A glutamate in an exposed loop, with a lysine and an aspartate close by, marks this site on the CB1 cannabinoid receptor-interacting protein 1-like protein of Haliotis. The binder is a nanobody, numbered sequentially along its chain. All structures and outcomes here are computed by a model, and none comes from an experiment.

Target: MASNFKVFLAFTKQPKDEPVYQKQDGQRFSVCNTIKLNVNSTYTVSVVIRPQRTLLRLQIQGENLGLNQVKPERDDDDSCKYQASWVTVGFEQSKSAERKELPVVLEMSNGVYMKLALQCKFYPEEETQHCHWGQPLHNIEYECNVPDGCTYVDITSTKLL

Starting nanobody: QVQLQESGGGLVQPGGSLRLSCAASGRILSNNSVSWFRQAPGKEREFVATAGVGLVAAFYADSVQGRFTVSRDNAKNTVYLQMNSLKPEDTAVYYCAINRLHFFSPYERYWGQGTQVTVSS

At the start, the binder's CDR1 lies along the target's Val70 to Asp75 loop, and Arg100 of CDR3 pairs with that glutamate, Glu73. The rest of CDR3 reaches over the neighboring strands, while the binder's Phe47 and Phe59 meet the target's Pro15. Every edit is to the binder.

The variant with R27Y in CDR1 and L55F in CDR2 ranks lower and is dropped. Arg27 had a salt bridge to the target's Asp75 and a hydrogen bond to the Pro72 backbone, whereas Leu55 only grazed Leu67 and Asn68. The variant cannot be placed reliably. Losing the charge is a plausible cause, though the edits are not separated.

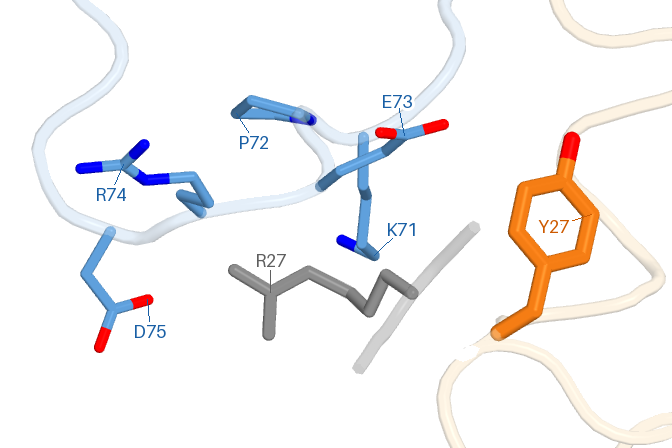
R27Y beside Lys71 to Asp75, with the old side chain gray, the new one orange and target residues blue. Only one of the repeated predictions is pictured each time, with dashes for its possible hydrogen bonds; the description keeps to bonds found in a majority of the models.

R27H with N31V, both in CDR1, is predicted to bind more weakly and is set aside. Asn31 hydrogen-bonded to the target's Lys81 and the Lys71 backbone. Valine's side chain cannot do that, and mostly neutral histidine is a poor partner for Asp75. Either might account for the uncertain pose.

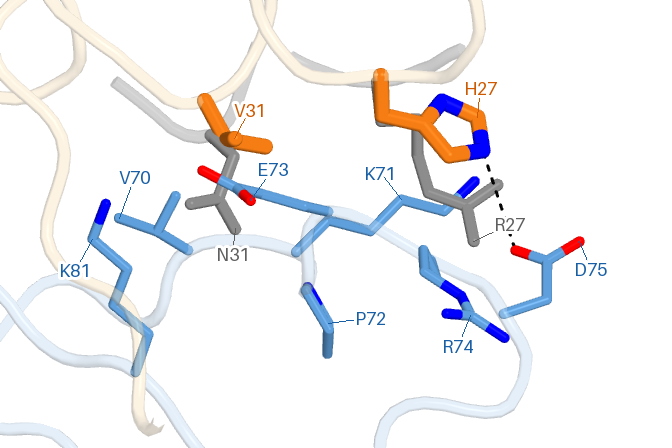
N31V and R27H with target residues Val70 to Asp75 and Lys81.

S30R, alone in CDR1, ranks lower and is not kept. Ser30 only brushed the target's Val70, and the arginine variant has no dependable pose, so the contacts offer no explanation.

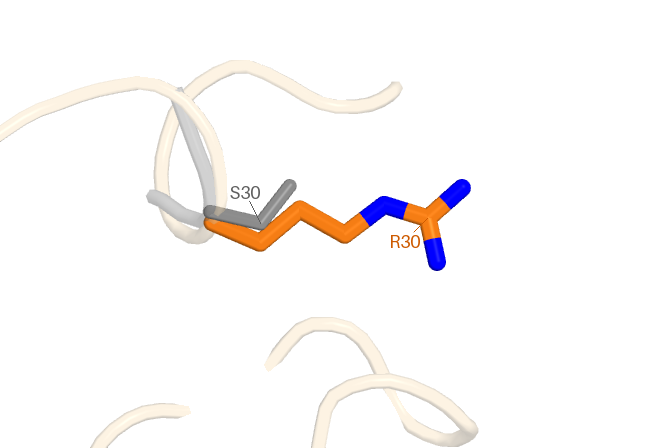
S30R, with no target residue near enough to draw.

A57L in CDR2 with S105A in CDR3 is expected to help, and becomes the working design. Neither new side chain holds a steady contact, and Ser105 had only skimmed the target's Asn139. Elsewhere, the binder's Ile28 settles against Glu73, while Asn32 loses its bond to Glu73 and Tyr107 leaves Pro19. Any benefit seems indirect.

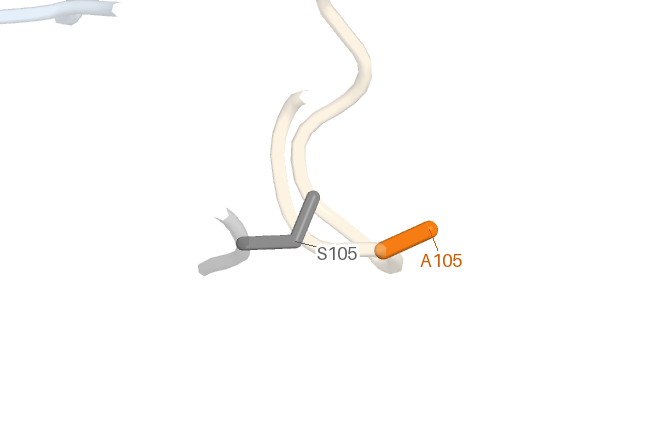
S105A, with the old binder laid onto the new pose and no target residue near enough to draw.

L101R in CDR3 is predicted to bind more tightly and is carried forward. Leucine lay against the target's Phe8, Ser46, Val48 and Asn139, its backbone bonded to Lys81. Arginine instead rests on Ala10 and hydrogen-bonds to the His138 backbone, a reach that its long, polar-tipped chain probably allows. The binder's Asn32 also switches from Lys81 to Glu73, and Ser33 bonds to Asp17.

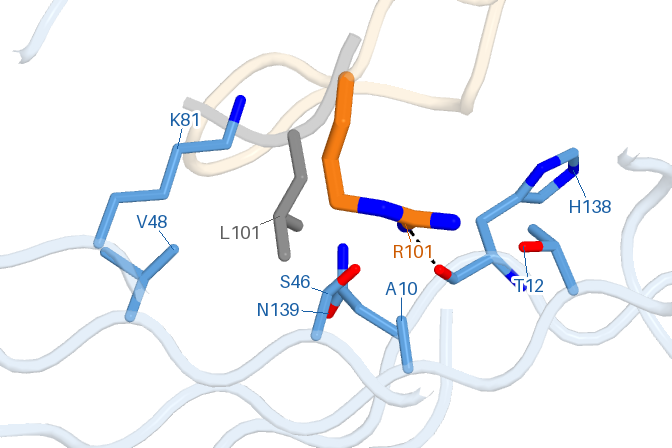
L101R among target residues including Ala10, Val48 and His138.

Combining V56T in CDR2 with R100D and R101K in CDR3 ranks far lower, and the working design stands. Val56 had no steady contact, but aspartate replaces Arg100's salt bridge with a charge likely to repel the target's Glu73. Lysine may also miss Arg101's bond to His138. With no reliable pose, the causes remain entangled.

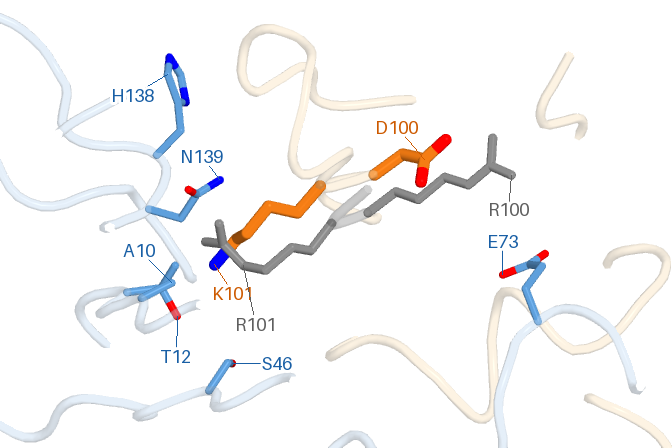
R101K and R100D near target residues including Ala10, Glu73 and His138.

R27A and S30D in CDR1, together with R100S in CDR3, are expected to reduce affinity sharply and are discarded. The arginines that paired with the target's Asp75 and Glu73 are gone, and an acid replaces the lightly engaged Ser30. The pose is unresolved, plausibly because the binder no longer complements this acidic stretch.

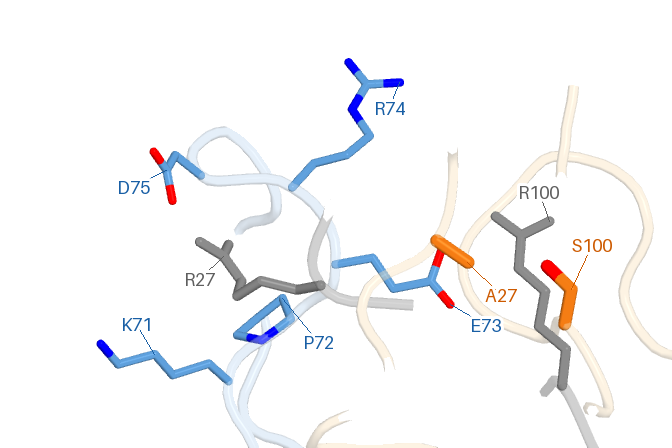
R27A and R100S near Lys71 to Asp75, with the variant laid onto the earlier design's pose.

I28N in CDR1 also ranks far lower and is left behind. Ile28 made only glancing contact with the target's Glu73, yet the variant cannot be positioned with confidence. So small a contact does not explain the drop.

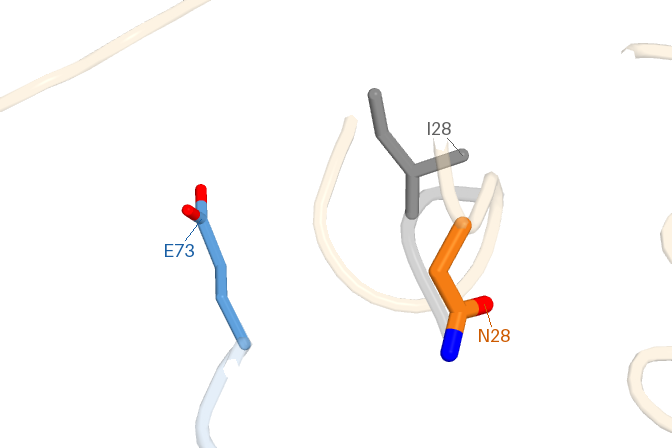
I28N beside the target's Glu73.

G54Q in CDR2 ranks about the same and is not adopted. Glutamine lies against the target's Asn68, which glycine scarcely reached, but the binder's Leu55 loses its own contact there. It looks like an even trade.

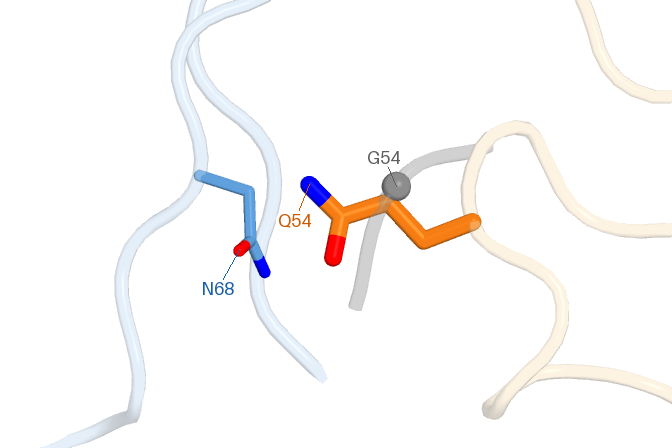
G54Q beside the target's Asn68.

With F104Y and Y107F in CDR3, the variant is expected to be a stronger binder and becomes the working design. Tyr104 sits against the target's Phe8, which Phe104 only brushed. Phe107 gives up tyrosine's hydrogen bond to the Asp17 backbone but keeps its ring on Pro19 and its backbone bond to His138. That hydroxyl appears dispensable, and closer aromatic contact at Phe8 may supply the gain.

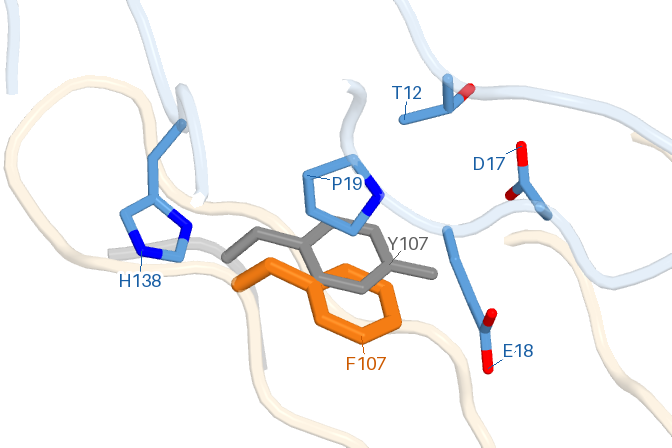
Y107F among target residues including Asp17, Pro19 and His138.

F59T in CDR2 with H102T in CDR3 is predicted to bind much more weakly and is dropped. Phe59 spanned the target's Gln14, Pro15 and Thr42, and the smaller threonine loses Thr42 while adding a bond to the Pro15 backbone. His102's faint contact with Asn139 disappears, as does the backbone bond from the binder's Phe103 to that residue. The new hydrogen bond seems a poor exchange for these losses.

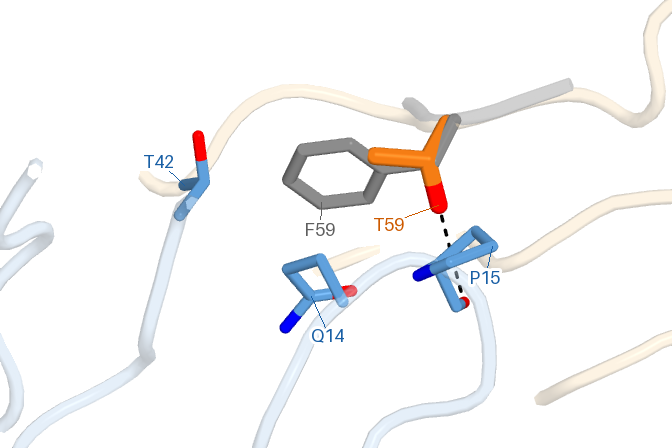
F59T against the target's Gln14, Pro15 and Thr42.

V56S in CDR2 ranks higher and is kept. Neither residue touches the target steadily, and the binder's Leu55 loses contact with Asn68. Serine may suit an exposed position, but the contacts do not show why it gains.

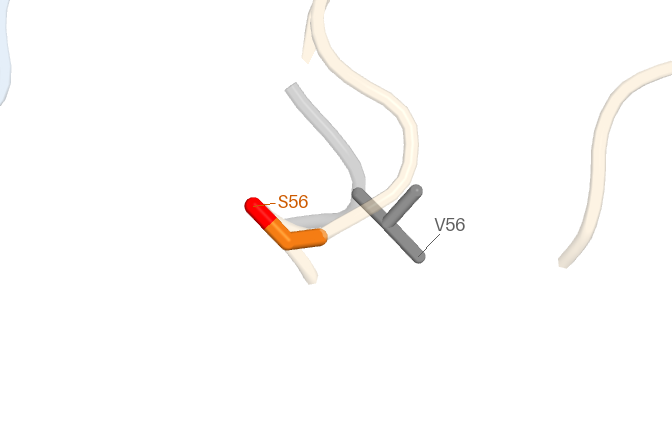
V56S, with no target residue near enough to draw.

The CDR1 edits I28Y, S30R and N31S are together expected to enhance affinity, and all are carried forward. Tyr28 rests on the target's Glu73, as isoleucine did. Arg30 takes over Arg27's contacts with Lys71 and the Pro72 backbone, and joins it in pairing with Asp75. Ser31 gives up asparagine's side-chain bond to Lys81 but hydrogen-bonds along the backbone from Lys71 to Glu73. Since S30R alone ranked lower earlier, its value seems to depend on its surroundings, perhaps including the smaller neighbor.

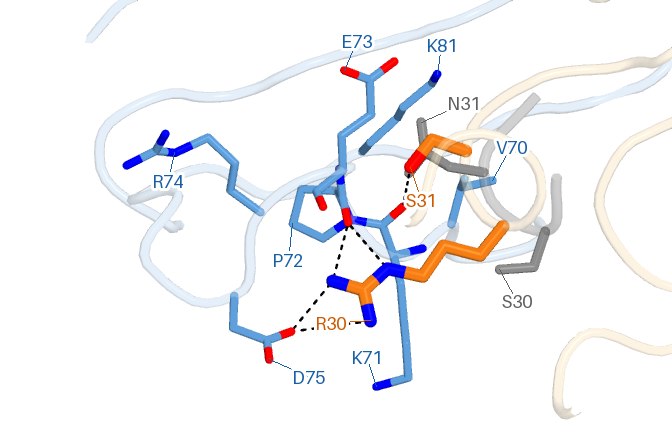
N31S and S30R with target residues Val70 to Asp75 and Lys81.

R27A in CDR1 with P106F in CDR3 is expected to hurt badly and is not kept. Alanine forfeits the salt bridge to the target's Asp75. Phenylalanine meets His138 as proline did, but losing proline's rigidity may reshape CDR3: the binder's Phe103 loses its bond to Asn139 and Arg109 slips off Glu18. New bonds to Asp17 apparently do not compensate.

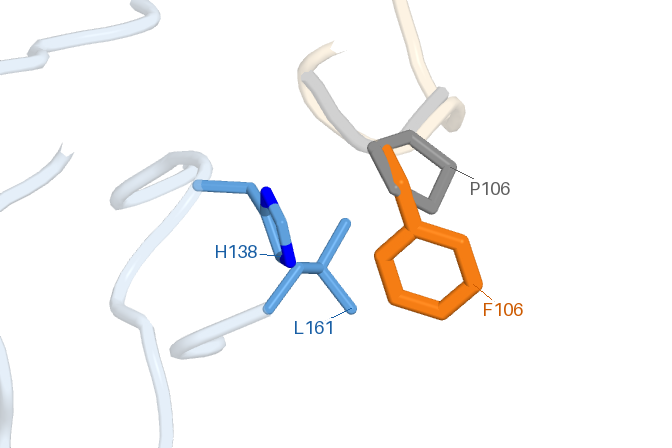
P106F beside the target's His138 and Leu161.

Y28N in CDR1, G54S in CDR2 and F103L in CDR3 leave predicted binding about level, so the working design stays. Asn28 scarcely reaches the target's Glu73, while Ser54 picks up Asn68. Leu103 keeps Phe8, Val48 and the backbone bond to Asn139, losing Arg50. The binder's Arg27 swaps Asp75 for Glu73. Gains and losses may cancel, and asparagine at 28, so costly earlier, is tolerated in this setting.

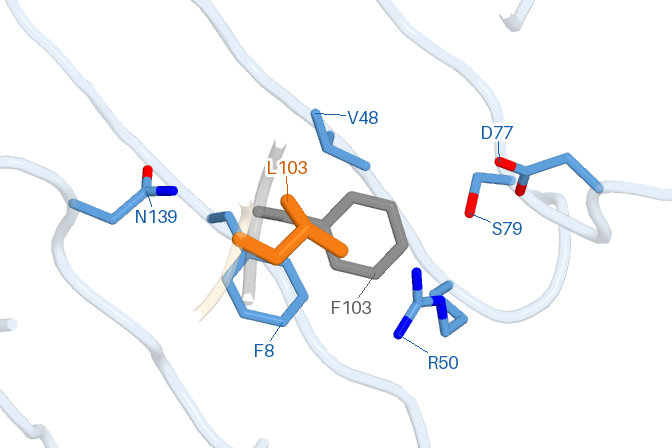
F103L among target residues including Phe8, Val48, Arg50 and Asn139.

The best design overall carries I28Y, S30R, N31S, V56S, A57L, L101R, F104Y, S105A and Y107F. It ranks far higher than the start, and its modelled interface is confident.

Final nanobody: QVQLQESGGGLVQPGGSLRLSCAASGRYLRSNSVSWFRQAPGKEREFVATAGVGLSLAFYADSVQGRFTVSRDNAKNTVYLQMNSLKPEDTAVYYCAINRRHFYAPFERYWGQGTQVTVSS

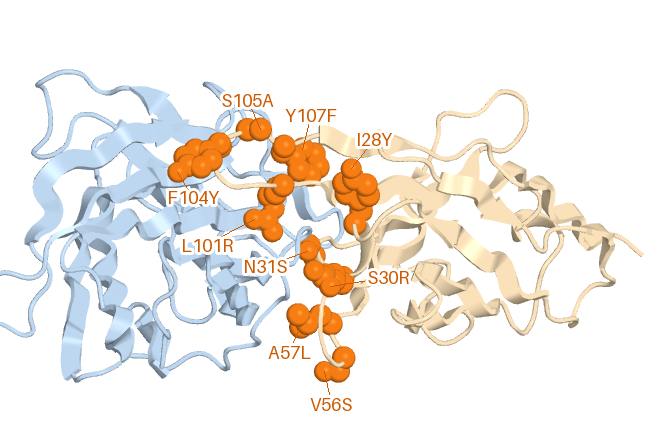
The final complex, with the target pale blue, the binder pale orange and side chains that differ from the start as orange spheres.

The predictions favor positive charge facing the target's Glu73 and Asp75. That means arginine at binder positions 27 and 100, and at 30 when accompanied by Tyr28 and a small, hydrogen-bonding Ser31. Arginine is also preferred to leucine at 101, where it finally rests on Thr12, and Arg109 pairs with Glu18.

Elsewhere they favor rings and nonpolar surfaces: binder Phe47 and Phe59 at the target's Pro15, Phe103 (or possibly leucine) and Tyr104 at Phe8, Pro106 at His138, and Phe107 at Pro19. Away from direct contact, serine is preferred to valine at 56. The changes to avoid are removing Arg27 or Arg100, putting acids near the target's acidic loop, shrinking Phe59 and replacing Pro106, although each was tested only alongside other edits.